Client: What are the two starting sequences? Give the target first.

Consultant: The target is a helix-turn-helix domain-containing protein from Micrococcaceae, and the sequence may be one domain of it: MLGVNALRTSILRYLALHPEGATSGAIGRDLDVDYRTVWRYLKEIETQGGVTSEQAEGKGQSDRWRVYKLNVDAREEAIQTYLKFLRGS
The binder is a 69-residue minibinder, and this is the first baseline: MSLKEKIKEAFKKLQALKAEYKKNGTSTEEIFKQKNYIANLLGEKYGESAKKEFLFAADFYLADLMLQQ

The predicted pose of the binder on its target:
Amino acid sequence: MLGVNALRTSILRYLALHPEGATSGAIGRDLDVDYRTVWRYLKEIETQGGVTSEQAEGKGQSDRWRVYKLNVDAREEAIQTYLKFLRGS
Amino acid sequence: MSLKEKIKEAFKKLQALKAEYKKNGTSTEEIFKQKNYIANLLGEKYGESAKKEFLFAADFYLADLMLQQ
């Protein structure tokens, strides 16, 4: 079913393919999704520790310029957690 | 069927859906549905915290699966 975590997974896949990072605008354009929707998911994922972000140098405080990257350590931990659930079931 | 057994069978079905996806490039819709079903069962058995932990972990796992296409 579209919309049930599909966008979250697509954003994480996108960032895995772009280790240099991306803004919510860039992700939105490439995934054909409203950048504000992408931004809200990125903030949620960041709060959970799945991504990190930095403000772009020389830009204002707008979140539009913030660059998000996949948190590689969090990704590894999450995969091990998934496997733990699989093995323990 | 006990809740433990339902969870075990649900993971078996998820593994089969993933294998079909890798083999034939089928739609991921059923994979996401099955993931949410497992999450609900885990929430029922172990509580909301376990459900959320599984869903977060599954996001990364499924993203990796999709990279292999």
């Amino acid at each position: 079913m579209l919309g049930v975590n599909a966008l979250r997974t697509s954003i994480l896949r996108y960032l895995a393919l772009h280790p240099e990072g991306a803004t919510s605008g860039a992700i939105g354009r490439d995934l054909d999704v409203d950048y504000r929707t992408v931004w809200r998911y990125l903030k949620e994922i960041e709060t959970q520790g799945g991504v990190t972000s930095e403000q772009a140098e020389g830009k204002g405080q707008s979140d539009r310029w913030r660059v998000y990257k996949l948190n590689v350590d969090a990704r590894e931990e999450a995969i091990q957690t998934y496997l733990k659930f699989l093995r323990g079931s | 069927m006990s809740l433990k057994e339902k969870i075990k069978e649900a993971f078996k079905k998820l593994q089969a859906l993933k294998a079909e996806y890798k083999k034939n490039g089928t739609s991921t819709e059923e994979i996401f549905k099955q993931k949410n079903y497992i999450a609900n069962l885990l929430g029922e058995k172990y509580g909301e915290s376990a459900k959320k932990e599984f869903l977060f972990a599954a996001d990364f796992y499924l993203a990796d699966l999709m990279l292999q296409q």

Client: Where does the binder sit, and how solid is the evidence?

Consultant: Nothing here is measured: structures and binding outcomes alike are computational predictions. In the model, the binder's third helix does most of the work. Its F60 and A63 meet target L12, its F54, A57, A58 and Y61 meet target Y82, and D59 and D64 form salt bridges with target R8 and R75. Binder helix 1 lies along the target's end, at F85, L86 and S89, while F32 on helix 2 reaches target N5, A6 and T9.

Client: Rate F60L, on helix 3, as a modification to the binder's binding.

Consultant: Harmful, most likely, and by a wide margin, so the baseline stays. F60 touches target L12, G50, L70, R75 and A78. With leucine, the model gives no confident placement at the interface. Leucine is still greasy but lacks the aromatic ring, which probably matters in a spot with this many neighbors.

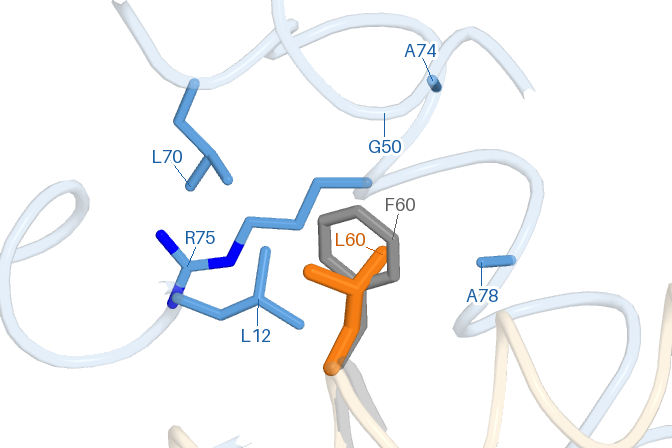
F60L in close-up, with the old side chain gray, the new one orange and target residues including L12, G50, L70 and R75 in blue. These views use one predicted model apiece and draw its polar contacts as dashes; a bond that most other predictions lack is treated as absent in the text.

Client: Evaluate the effect of A63R, also on helix 3, on the affinity of the binder for the target.

Consultant: Predicted affinity decreases sharply, and the baseline is unchanged. A63 is a small residue against target L12 and R13. The arginine variant has no reliable predicted pose. A likely reason is that a long, positive side chain is a poor neighbor for target R13, which is positive too.

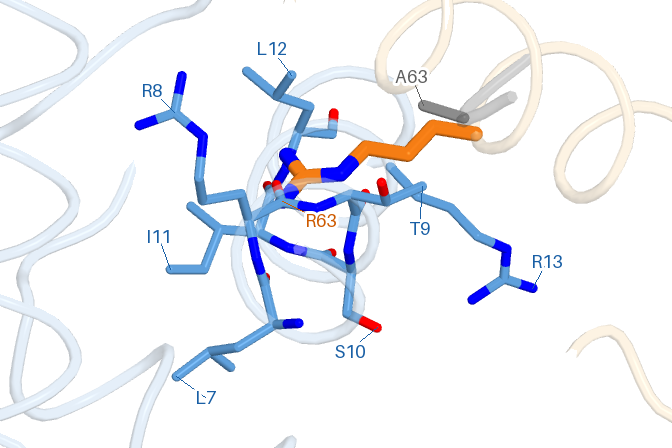
A63R laid onto the earlier design's pose, near target L12 and R13.

Client: Does L67A, near the end of helix 3, reduce the binder's affinity for the target?

Consultant: No, predicted affinity seems steady, and the baseline is kept as it is. L67 rests on target R13 and L17; alanine keeps only L17. Binder F60 also loses its contact with target L70. Apparently the larger side chain contributes little here.

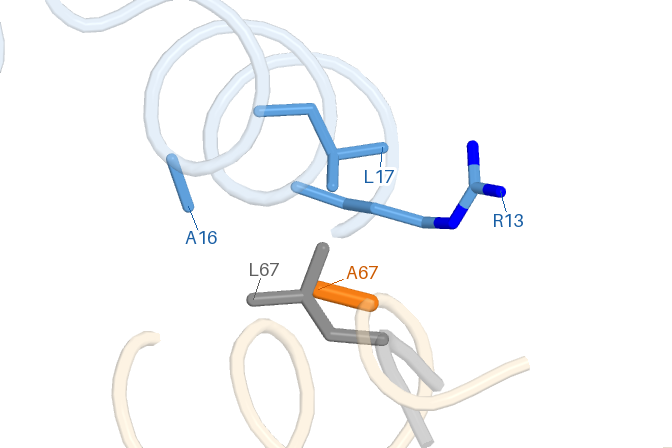
L67A beside target R13, A16 and L17.

Client: True or false: relative to the baseline, F32W, on helix 2, would favor binding to the target.

Consultant: False; it is predicted to disfavor binding, so F32 remains in the baseline. F32 sits against target N5, A6 and T9, and the tryptophan variant loses any confident placement there. Tryptophan is bulkier than phenylalanine, so the space may be too tight for it.

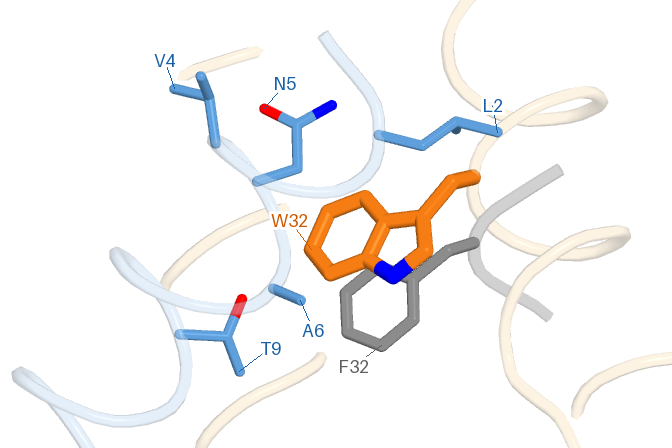
F32W near target N5, A6 and T9.

Client: Is binding lost with F56S, on helix 3?

Consultant: Yes, predicted binding declines heavily, and the baseline stands. F56 covers target Q48 and G50. Serine leaves no confident contacts in the model, probably because it is too small and polar to replace an aromatic surface.

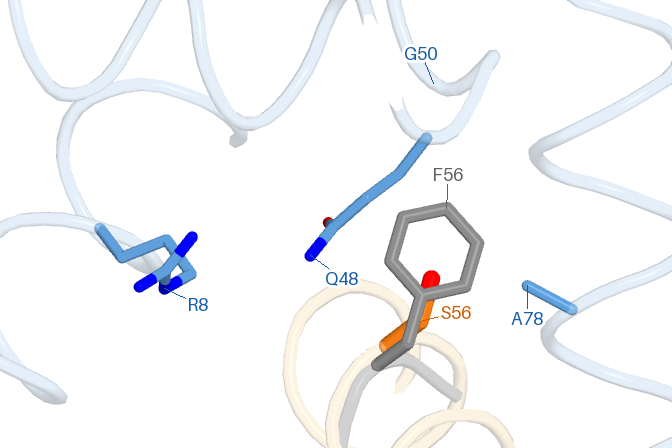
F56S near target Q48 and G50.

Client: Rate I7S, on helix 1, as a modification to the binder's binding.

Consultant: Harmful, most likely, with a large predicted loss; the baseline does not change. I7 has a single listed neighbor, target S89, and the serine variant has no dependable pose. One modest contact doesn't account for so large a drop, so the contacts leave this result unexplained.

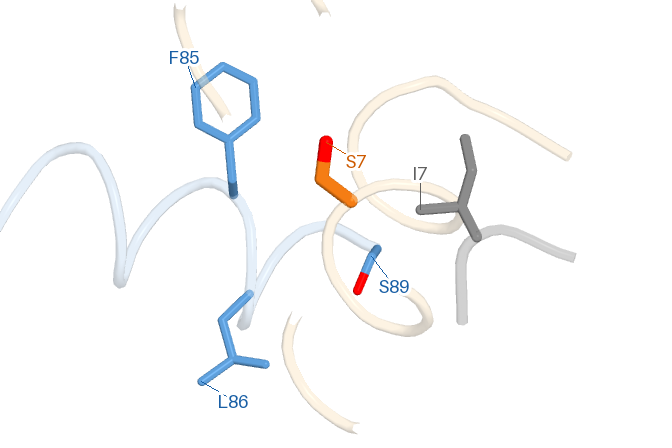
I7S laid onto the earlier design's pose, near target F85, L86 and S89.

Client: Evaluate the effect of a double variant, K8E on helix 1 with L67D on helix 3, on the affinity of the binder for the target.

Consultant: Predicted affinity decreases, and neither replacement is carried forward. K8 touches target S89, while L67 touches target R13 and L17; neither new side chain is placed with confidence. L67A shows that losing the leucine need not be costly. Still, the pair came together, so the harm can't be assigned to either one.

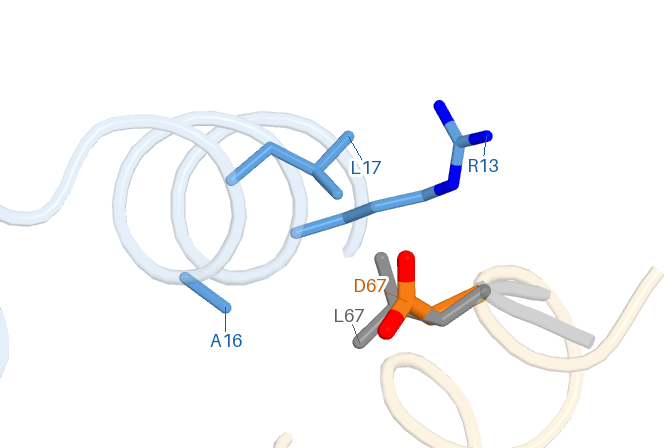
L67D, one half of the double variant, near target R13, A16 and L17.

Client: Does D59W, on helix 3, reduce the binder's affinity for the target?

Consultant: Yes, predicted affinity seems to fall a long way, so D59 stays in the baseline. D59 forms a salt bridge with target R8. Tryptophan carries no charge to answer that arginine, which is the likely problem, and the model finds no confident pose for it.

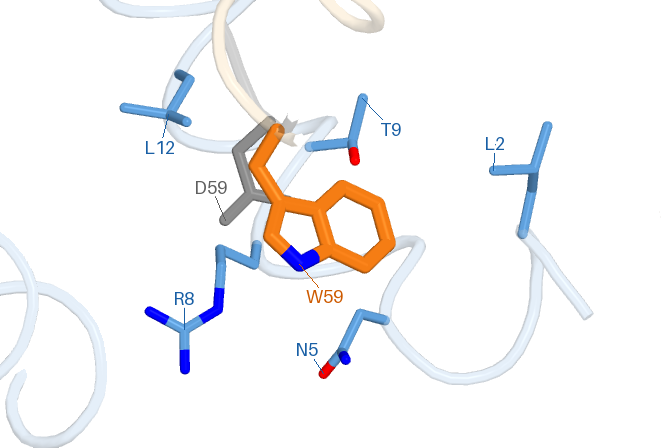
D59W near target R8, T9 and L12.

Client: True or false: relative to the baseline, a double variant of F32H and L67A would favor binding to the target.

Consultant: True, by the prediction, and this pair becomes the new baseline. H32 keeps the contacts of F32 with target N5, A6 and T9 and adds a hydrogen bond to T9. A67 keeps L17 alone. Elsewhere, binder D59 and L62 gain contacts with target T9, while F60 loses L70. L67A by itself is about neutral, so F32H probably matters more, though it isn't tested alone.

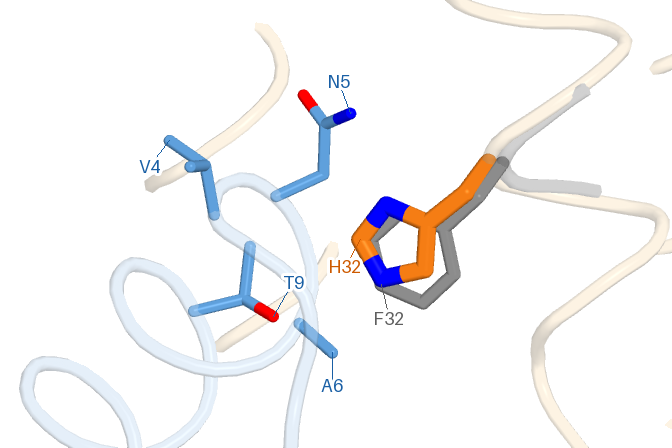
F32H, one half of the double variant, near target N5, A6 and T9.

Client: Is binding lost with F54A and A57F together, both on helix 3?

Consultant: Yes, predicted binding declines severely, and the baseline holds. F54 meets target Y82 and F85; A57 fits against A78, T81 and Y82. The variant has no confident pose. It removes a ring at one position and adds bulk at the other, and either could be at fault.

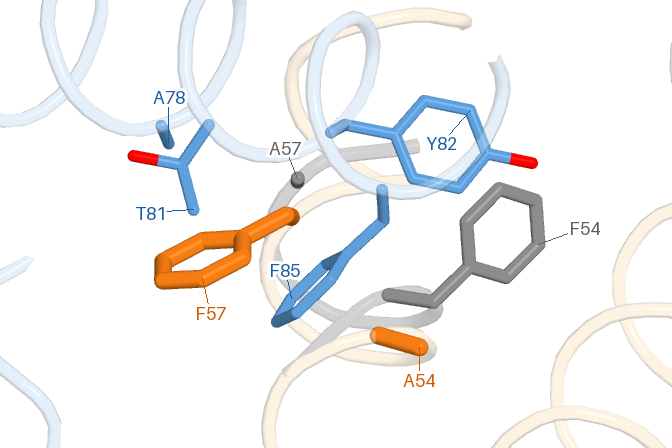
F54A and A57F near target A78, T81, Y82 and F85.

Client: Rate F56W, on helix 3, as a modification to the binder's binding.

Consultant: Beneficial, most likely, and by a large margin; W56 joins the baseline. It still covers target Q48 and G50, as F56 does, while binder L62 drops its contact with target T9. The larger aromatic surface probably suits this patch, although the contact list itself shows no gain.

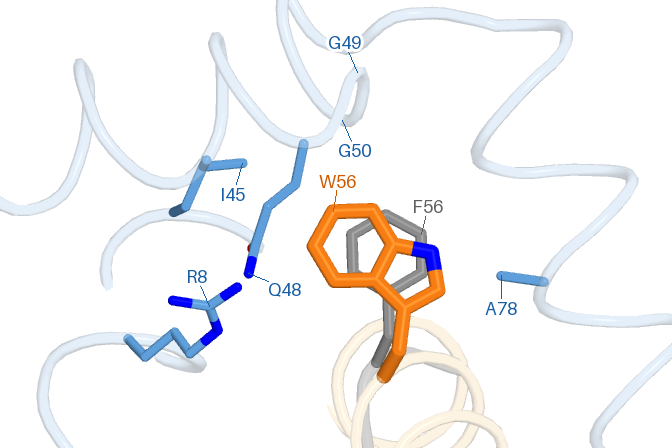
F56W near target I45, Q48 and G50.

Client: Evaluate the effect of F11Y, on helix 1, on the affinity of the binder for the target.

Consultant: Predicted affinity decreases, so F11 is retained. Y11 touches the same target residues as F11, namely F85, L86 and S89, and binder K18 even gains a hydrogen bond to target Y82. The contacts therefore don't explain the loss.

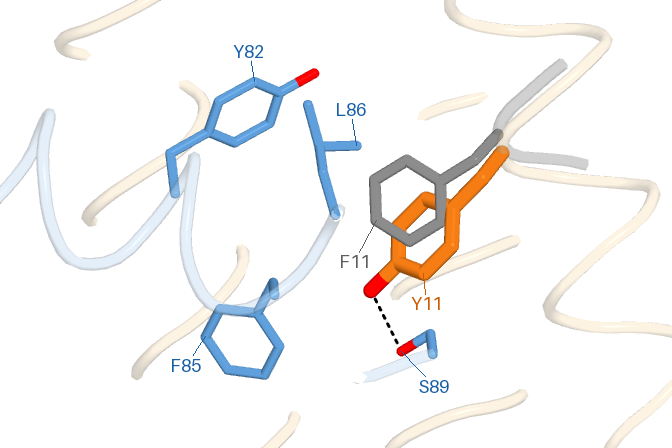
F11Y near target F85, L86 and S89.

Client: Does a double variant, E53I with A67P, both on helix 3, reduce the binder's affinity for the target?

Consultant: Yes, predicted affinity seems to drop steeply, and the baseline is untouched. E53 lies against target T81 and F85, and A67 against L17; neither replacement is confidently placed. Proline tends to disrupt helices, so A67P is a plausible culprit, but E53I can't be cleared.

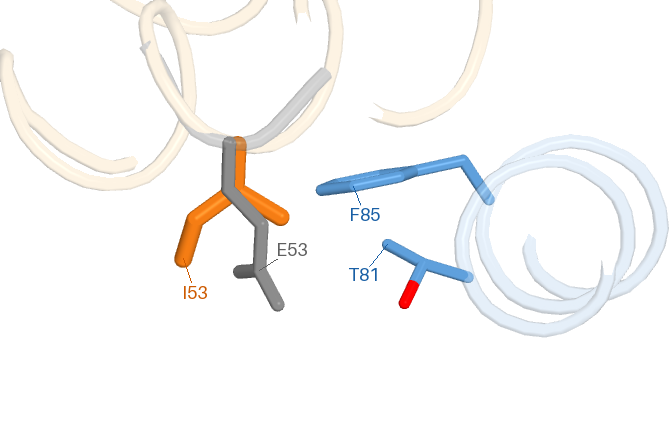
E53I, one half of the double variant, laid onto the earlier design's pose near target T81 and F85.

Client: True or false: relative to the baseline, K18Q, on helix 1, would favor binding to the target.

Consultant: True, as predicted, and Q18 enters the baseline. K18 only grazes target Y82, whereas Q18 forms a hydrogen bond with it. That bond probably helps, even though binder A63 loses its contact with target R13.

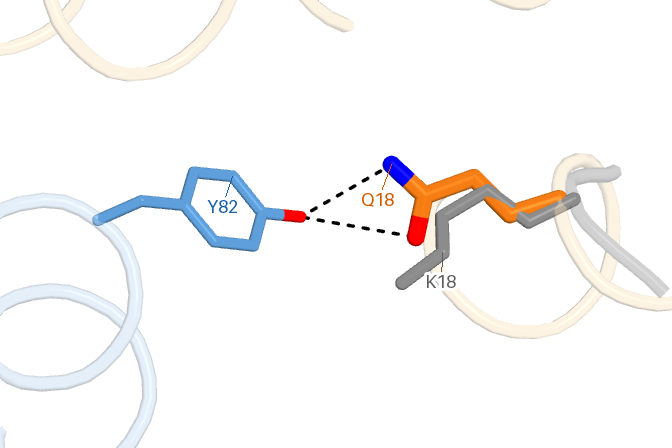
K18Q near target Y82.

Client: Is binding lost with H32Y on helix 2 and A67Y on helix 3, made together?

Consultant: Yes, predicted binding declines by a large amount, and both replacements are dropped. Y32 keeps target A6 but gives up N5 and T9. Y67 holds L17 and adds A16. Binder K8 also loses target S89, and D59 loses T9. The poorer fit at position 32 is a likely contributor, but the two effects can't be separated.

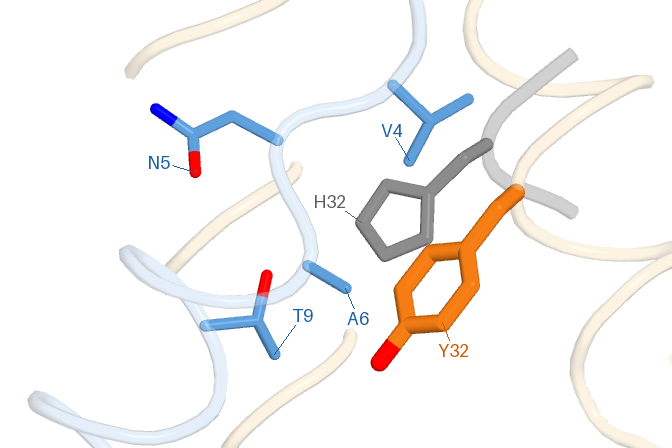
H32Y, one half of the double variant, near target N5, A6 and T9.

Client: Rate W56I, on helix 3, as a modification to the binder's binding.

Consultant: Harmful, most likely, and strongly so; the baseline keeps W56. In this baseline W56 reaches target I45, Q48 and G50, and isoleucine holds only Q48. Binder E53 also loses F85. Isoleucine is greasy but not aromatic, so it probably covers too little of the patch.

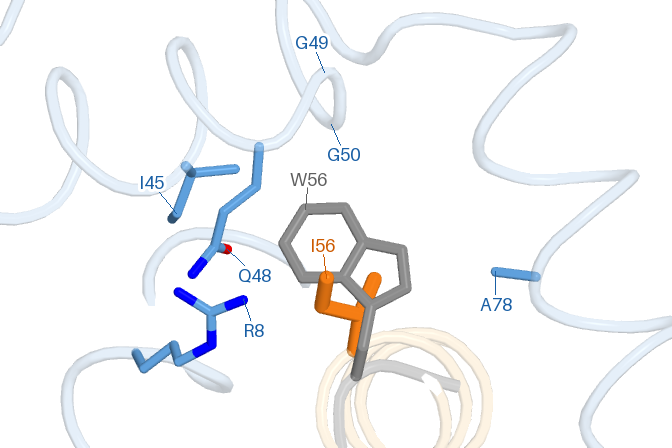
W56I near target I45, Q48 and G50.

Client: Which design is the overall best, then?

Consultant: The baseline carrying K18Q, F32H, F56W and L67A. It is predicted to bind far better than the starting design, with a confident modelled interface, but whether it really binds is unknown. Its sequence is: MSLKEKIKEAFKKLQALQAEYKKNGTSTEEIHKQKNYIANLLGEKYGESAKKEFLWAADFYLADLMAQQ

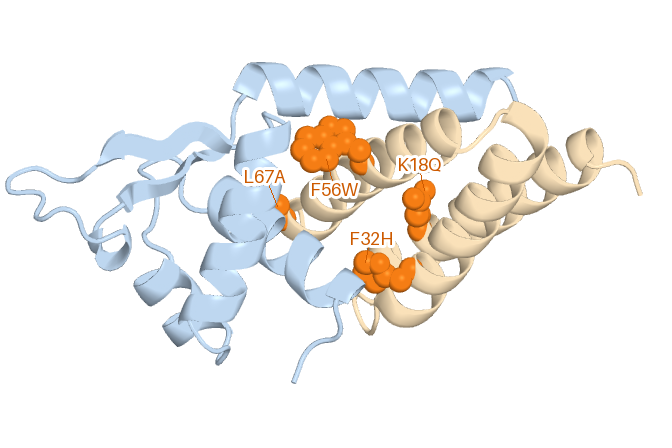
The whole final complex, with the target pale blue, the binder pale orange and the side chains that differ from the start shown as orange spheres.

Client: What does this target want from a binder?

Consultant: The predictions favor an aromatic-rich third helix. Position 56 wants a large aromatic against target I45, Q48 and G50: tryptophan ranks above phenylalanine, while serine and isoleucine fare badly. Position 60 favors phenylalanine over leucine beside target L12, G50, R75 and A78. D59 should keep its negative charge for target R8; D64 makes a similar salt bridge with target R75, though it is untested.

Small residues suit the tight places. Arginine at 63 is strongly disfavored. Alanine at 67 is tolerated, while aspartate, proline and tyrosine there appear only in losing pairs, so their own effects stay uncertain. The same doubt covers F54A and A57F, but keeping F54 and A57 is the safer course.

On helix 2, position 32 seems to suit histidine, which can both touch target N5, A6 and T9 and hydrogen-bond to T9. Tryptophan is disfavored, and tyrosine looks poor within its pair. On helix 1, glutamine at 18 suits target Y82, and F11 is better left without tyrosine's hydroxyl. I7 is best kept, at least on the evidence from the starting design, though its contacts don't say why.